The binder covers a mixed surface on a DUF2799 domain-containing protein from Pasteurellaceae: hydrophobic helix faces, a short strand bearing an arginine, and loops with aromatic and acidic side chains. Every structure and outcome here is computed, and none is measured.

The target sequence: MKIRFLFLIPSILLLTSCSGWFQPLPPYYHWRLHNADALFPESDPDVLTKYVDRRKKDMTDCGIIDWAAGESDNPEVNLCLEKKGWYLEGGPVCENTLMWDRPPCIQWRKKHSKPDAKPWQ

The starting binder, a nanobody: EVQLVESGGGVVQPGRSLRLSCAASGFTISDYRMSWVRQAPGKGLEWIGDINSGGTISYNPSLKSLVTISRDDSTNTLYLQMNSLRAEDTAIYYCAKSSGKHRFLNDLWGKGTLVTVSS

Folding the sequences together gives this model.
Amino acid sequence: MKIRFLFLIPSILLLTSCSGWFQPLPPYYHWRLHNADALFPESDPDVLTKYVDRRKKDMTDCGIIDWAAGESDNPEVNLCLEKKGWYLEGGPVCENTLMWDRPPCIQWRKKHSKPDAKPWQ
Amino acid sequence: EVQLVESGGGVVQPGRSLRLSCAASGFTISDYRMSWVRQAPGKGLEWIGDINSGGTISYNPSLKSLVTISRDDSTNTLYLQMNSLRAEDTAIYYCAKSSGKHRFLNDLWGKGTLVTVSS
């Protein structure tokens, strides 16, 4: 069988599946930093640069290239951010609807979630 | 989806004007402090100004004569009008949403739009 046939089938399925190019984007995460007010006091004249430098470093270290958007559909990237002190306003990353059934998050929820936890959006 | 999308960047000649847009979705921009921030090549971030939920606008004093911030609540869009552009205004321009109390702790950022001022 020719390699072109196999390549075309996956590409055609992605293009013809309803939302291959238009799959719902992961939620645009509103990453916040624990203790940020104490770490980055508003009285510091360099606070904006220092805060964004921390955001850039942590996001790059966890595998996010676009630090400004800060979005990731990878549960291990998102858990890396949580370990660095970042959080989402809606709740734990692994309890988000988009992450809930991802294998790393299934394991995380066994250890950390309450028995009655429900997916947040 | 919750996002900020900047647009209107490009290459412009010195002395010209440019208006940047920041379209918000998934939240109401009039509920939050919304900011414009820029970063020139090789430099740190520079706060341009913001508009709070009450509609009060504040500017970086060094940029006040250059820029005007406005907000259109009916289109959920933030604007930055820039006049008399110079080469030093070449930067990536970001819009951002405040995380709450702290003016500079933004929890939602756009990807930015590049403005290049070149003859």

Numbering runs sequentially along each chain and follows no antibody scheme. At the start, the binder's CDR3 loop meets target H30, R32 and the stretch from A36 to Y51, while its framework leans on target L48, V52 and W67.

Problem 1. What does K97->Y + S99->N, both in CDR3, do to the starting design?

Solution. The predicted effect is positive, and both substitutions are kept. Binder K97 sits near the like charge of target R32, whereas Y97, in a shifted pose, rests against target L25 and H30 and hydrogen-bonds to the histidine. Position 99 only grazes the target either way. Relief of repulsion is a plausible cause, though neither substitution is tested alone.

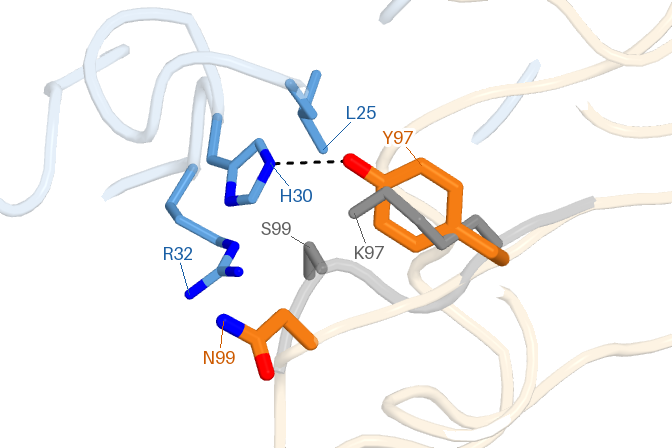
K97->Y + S99->N beside target L25, H30 and R32, with the old binder laid onto the new pose, old side chains gray, new ones orange and target residues blue. In every panel, a dashed line is a polar contact in that particular model; only those that persist from model to model count as bonds in the text.

Problem 2. How does H102->K + N106->E + L108->A fare?

Solution. Its predicted effect is negative, so it is dropped. In the best design so far, binder H102 hydrogen-bonds to the backbone of target F40, and binder L108 touches target A69. The variant cannot be placed reliably, so its contacts offer no explanation.

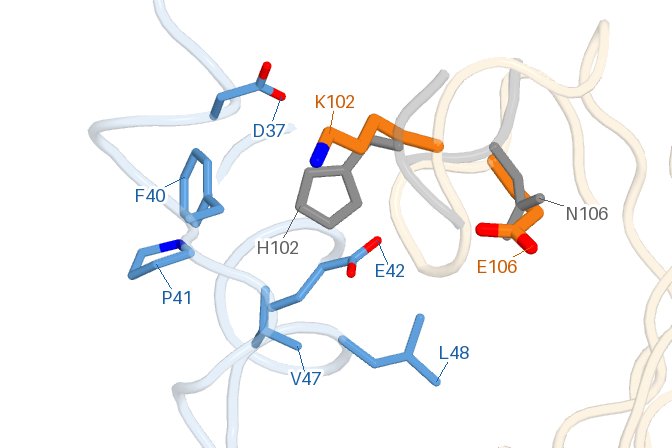
H102->K + N106->E near target F40, E42 and L48.

Problem 3. What follows from K101->D + H102->N + L105->F?

Solution. The predicted effect is positive, and all three carry forward. Binder F105 keeps the leucine's contacts with target A36, F40 and Y51 and adds D37. Binder N102 hydrogen-bonds to target E42 in place of the F40 backbone, while binder D101 makes no lasting contact. The larger ring may fill this partly aromatic patch better.

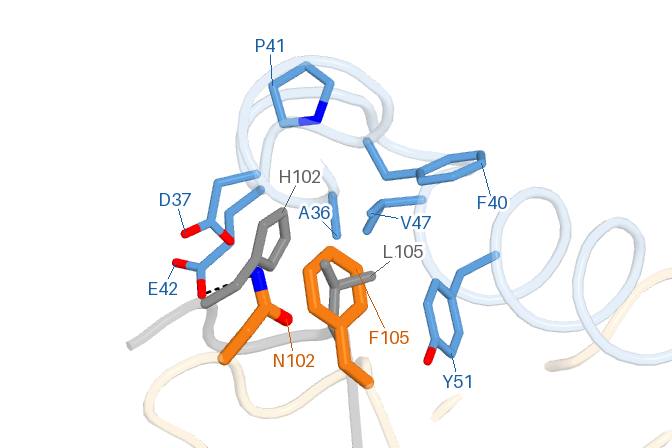
L105->F + H102->N among target A36, D37, F40, E42 and Y51.

Problem 4. What about G26->S in CDR1, together with N102->H + F105->Y?

Solution. Here the predicted effect is negative, and nothing is kept. Binder Y105 gains hydrogen bonds to the backbone of target A36 and F40 but leaves D37, which binder H102 now engages. Position 26 stays peripheral. The added bonds may not repay the cost of stripping water from polar groups.

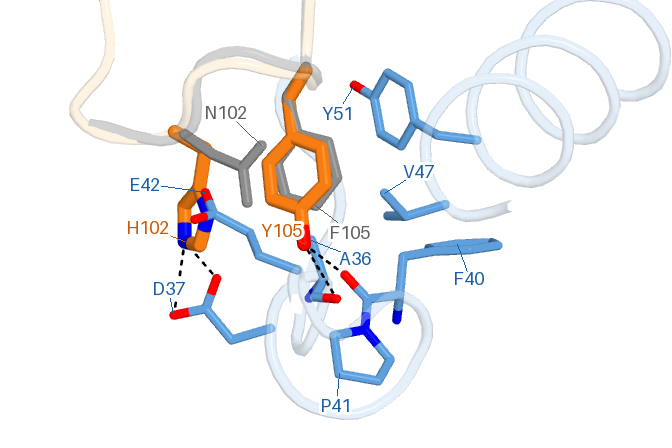
F105->Y + N102->H with target A36, D37, F40 and E42.

Problem 5. Where does N99->P + L108->R lead?

Solution. To a strongly negative predicted effect, so the pair is discarded. Binder R108 retains contact with target A69 and adds a salt bridge to E71, and binder P99 still meets target H30. These contacts do not explain the loss, although proline may strain the loop.

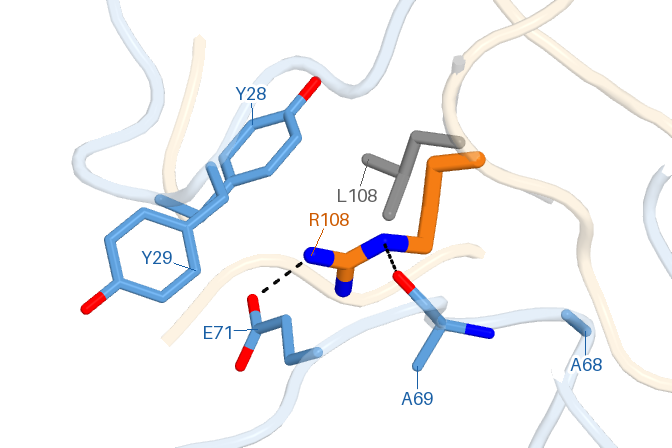
L108->R beside target A69 and E71.

Problem 6. How does the binder respond to F27->L + T28->Y + L108->I?

Solution. The predicted effect is negative, and the best design so far stands. In CDR1, L27 loses the phenylalanine's packing against target L25, which may account for the decline. Binder Y28 and I108 keep their predecessors' partners, target F22 and A69 respectively.

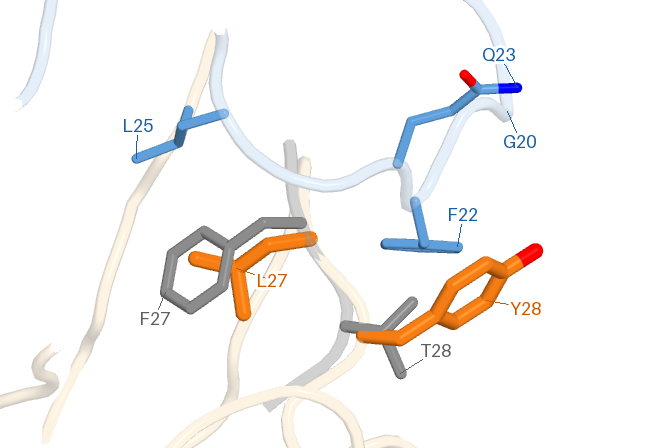
T28->Y + F27->L near target F22, Q23 and L25.

Problem 7. What happens with Y97->K + N99->P?

Solution. The predicted effect is strongly negative, and neither stays. Both original residues lie against target H30, and the variant finds no dependable pose. Lysine may revive the repulsion from target R32, but proline could also be responsible.

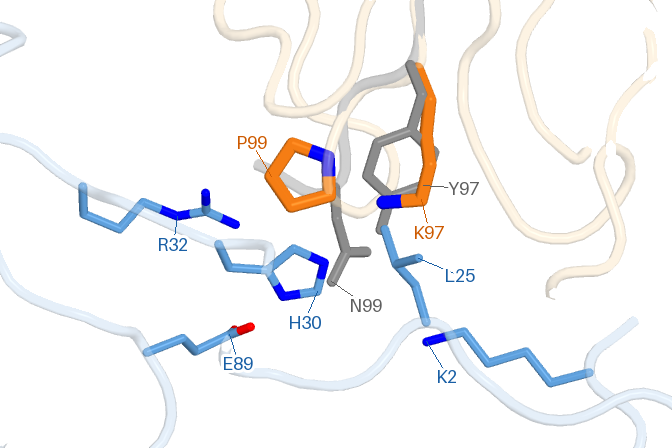
N99->P + Y97->K laid onto the earlier design's pose, with target L25, H30 and R32.

Problem 8. And with Y97->D + R103->K?

Solution. The predicted effect is about neutral, so the best design so far remains. Binder D97 keeps the hydrogen bond to target H30 but loses the ring's packing, and position 103 has little contact either way. As the pose shifts, contacts with target L25 give way to new ones with H30 and R32. A ring at binder position 97 therefore seems dispensable.

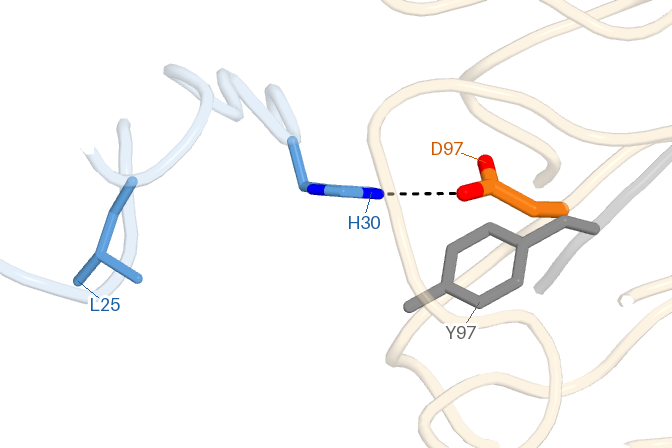
Y97->D beside target L25 and H30.

Problem 9. What comes of D31->P + F104->W + D107->K?

Solution. A strongly negative predicted effect rules it out. Beforehand, binder D107 forms a salt bridge with target R32, and binder F104 covers target V47 and L48. No trustworthy pose emerges afterward. Lysine facing arginine is a likely liability, though the bulkier ring or the proline may contribute.

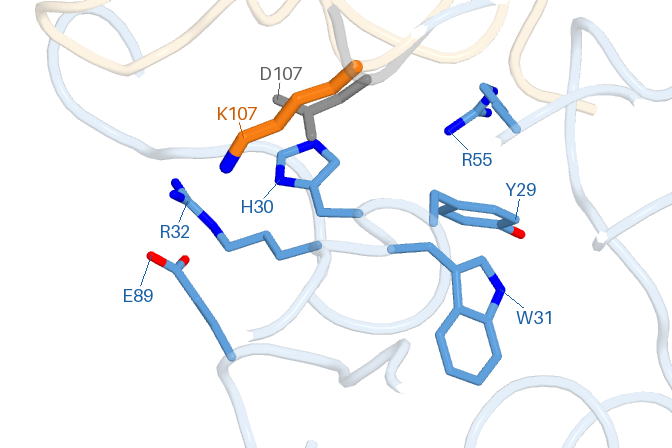
D107->K near target H30, R32 and R55.

Problem 10. How does D31->Y + N99->S + D107->K compare with the best design so far?

Solution. Its predicted effect is strongly negative, and it is set aside. Again the pose is uncertain, now with binder F104 intact. Since binder D31 has no stable target contact, suspicion falls on the charge reversal opposite target R32.

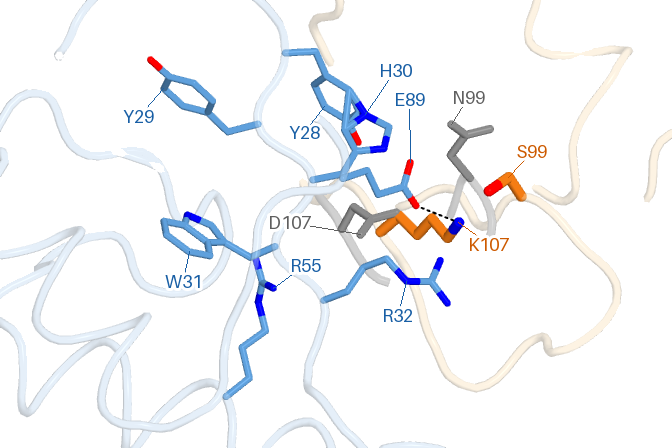
D107->K + N99->S with target H30, R32 and E89.

Problem 11. What does F105->L + N106->F do?

Solution. The predicted effect is strongly negative, and both are dropped. Binder F106 packs against target L48, which the asparagine only brushes, but binder L105 lets go of target D37 and F40. Binder N102 also loses its hydrogen bond to target E42. A neighboring ring apparently cannot replace the one at 105.

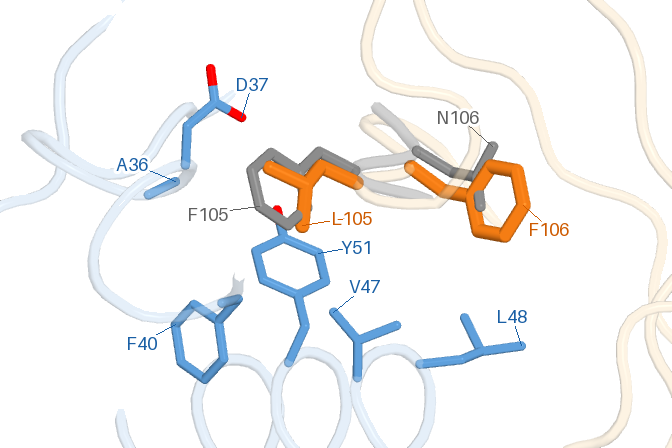
F105->L + N106->F among target D37, F40, L48 and Y51.

Problem 12. What should we expect from N99->S + F104->A + F105->I?

Solution. The predicted effect is strongly negative, so none is adopted. Binder I105 loses target D37 and F40. Binder A104 still reaches target V47 and L48, and binder S99 trades packing on target H30 for a hydrogen bond to R32. The smaller hydrophobic side chains probably bury less surface.

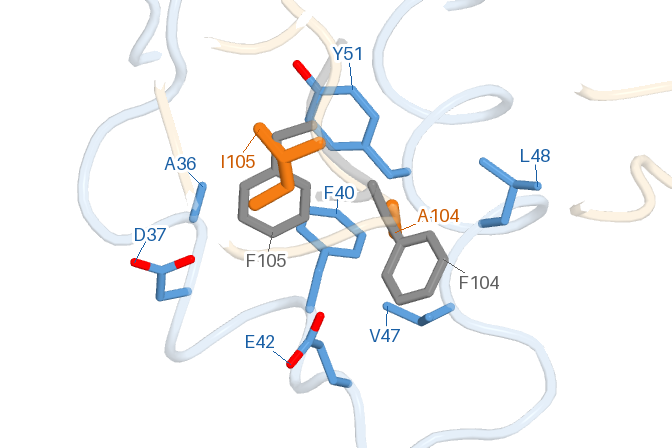
F105->I + F104->A near target F40, V47, L48 and Y51.

Problem 13. How does G26->L + Y32->R, both in CDR1, turn out?

Solution. The predicted effect is positive, and both join the best design so far. Binder R32 settles against target P24, which the tyrosine scarcely reaches, while binder L26 only skims target F22. Binder T28 gains a backbone hydrogen bond with target Q23, and binder Y97 switches its hydrogen bond from target H30 to the L25 backbone. The benefit may come from a closer fit along this target loop.

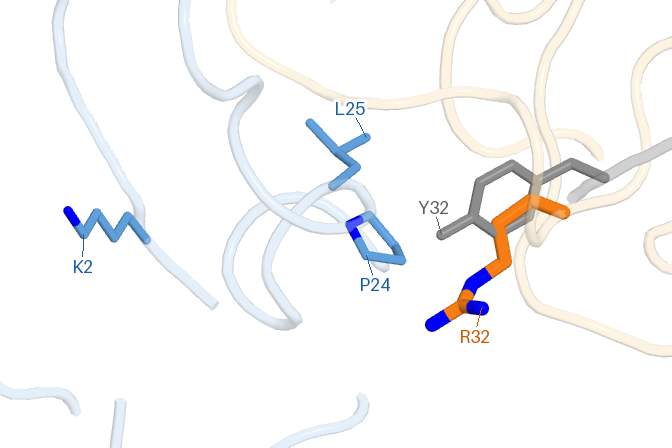
Binder Y32->R beside target P24 and L25.

Problem 14. What results from L26->G + Y97->K + F105->L?

Solution. The predicted effect is strongly negative, and the design is discarded. Binder K97 loses the tyrosine's hold on target L25, and the shifted pose breaks CDR1 contacts with target Q23, P24 and L25. Binder L105 keeps the phenylalanine's partners here, so the damage may lie mainly along that loop.

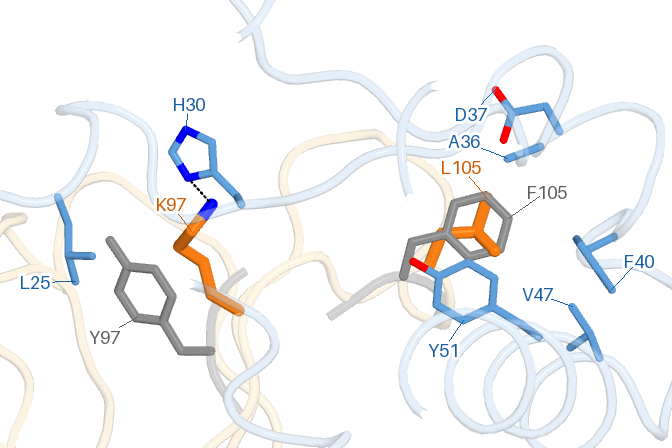
F105->L + Y97->K with target L25, H30, F40 and Y51.

Problem 15. What about L26->G + N102->G + F105->I?

Solution. This design is also dropped, with a strongly negative predicted effect. Binder G102 lacks the side chain that hydrogen-bonds to target D37 and E42, and binder I105 loses target D37 and F40. Position 26 remains marginal, but binder R32 leaves target P24. These losses probably add up.

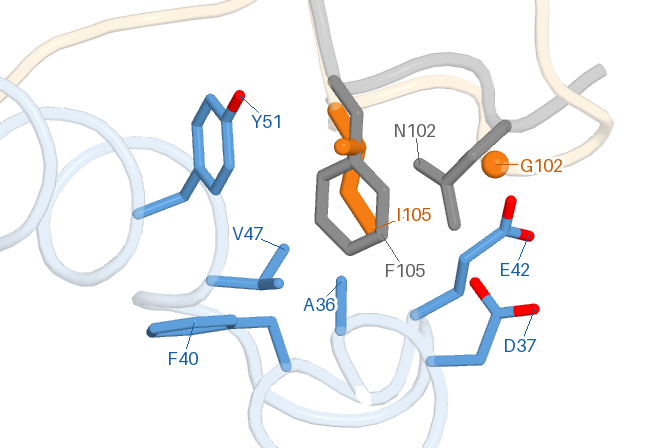
F105->I + N102->G near target D37, F40 and E42.

Problem 16. How does N99->E + N102->G fare?

Solution. The predicted effect is negative, and neither is retained. Binder E99 still touches target H30 but loses hydrogen bonds to H30 and E89, whose charge may repel it. Binder G102 and F104 disengage. New salt bridges from binder R103 to target D37 and E42 seem insufficient compensation.

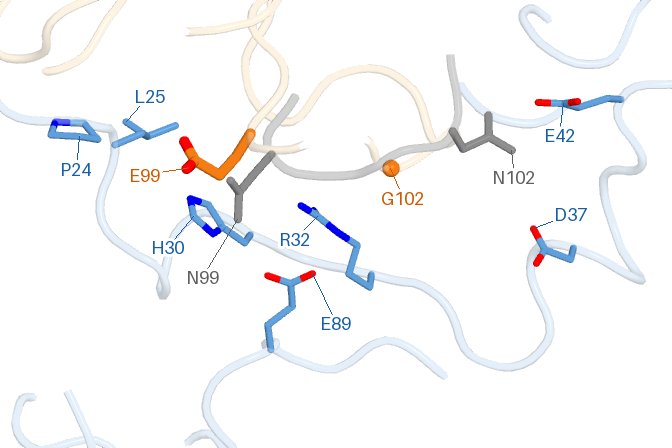
N99->E + N102->G with target H30, D37, E42 and E89.

Problem 17. What does F27->S + F105->Y + D107->M bring?

Solution. A strongly negative predicted effect, so nothing changes. The substitutions remove the ring against target L25, add a hydroxyl near target F40 and erase the charge paired with target R32. With no reliable pose, the blame cannot be divided.

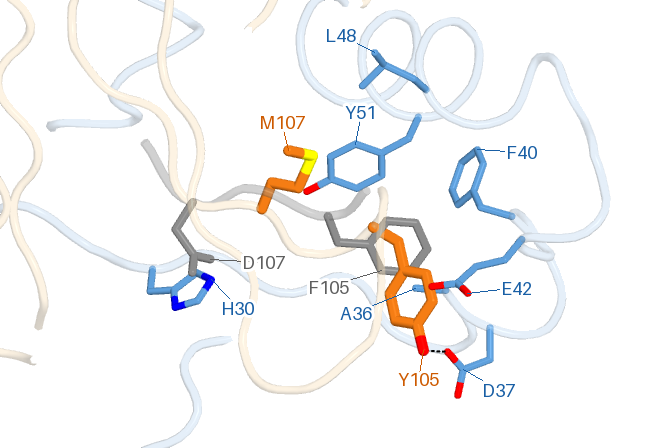
F105->Y + D107->M near target H30, F40 and Y51.

The best design overall comes from Problem 13 and carries G26->L + Y32->R + K97->Y + S99->N + K101->D + H102->N + L105->F. It is predicted to be far better than the start, with moderate confidence in its interface.

Its sequence: EVQLVESGGGVVQPGRSLRLSCAASLFTISDRRMSWVRQAPGKGLEWIGDINSGGTISYNPSLKSLVTISRDDSTNTLYLQMNSLRAEDTAIYYCAYSNGDNRFFNDLWGKGTLVTVSS

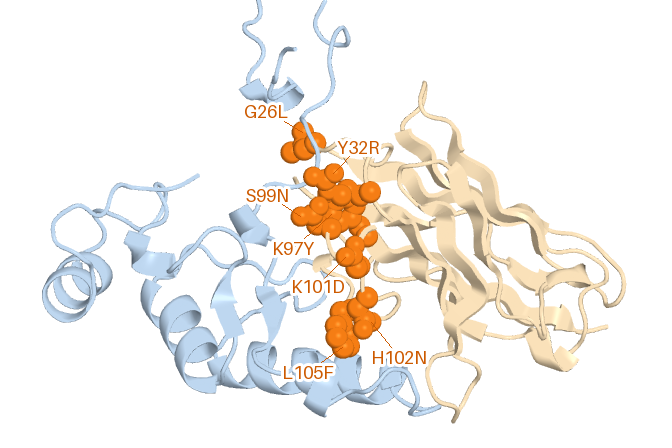
The final complex, with the target pale blue, the binder pale orange and side chains that differ from the start as orange spheres.

What does this target want? Because substitutions always come in groups, each preference is an inference. In CDR3, the predictions favor aspartate at 107 opposite target R32, phenylalanine at 105 against target A36, D37, F40 and Y51, and phenylalanine at 104 over target V47 and L48. Asparagines at 99 and 102 supply hydrogen bonds to target H30 and E89, and to D37 and E42, respectively. Position 97 suits tyrosine and appears to tolerate aspartate.

Around this core, the favored design lays binder F27, T28 and R32 along the target loop from F22 to L25. Its hydrophobic framework residues V37, L45 and W109, never varied here, together cover target L48, V52 and W67. The predictions discourage lysine at 97, proline at 99, glycine at 102, aliphatic residues or tyrosine at 105, and loss of the negative charge at 107.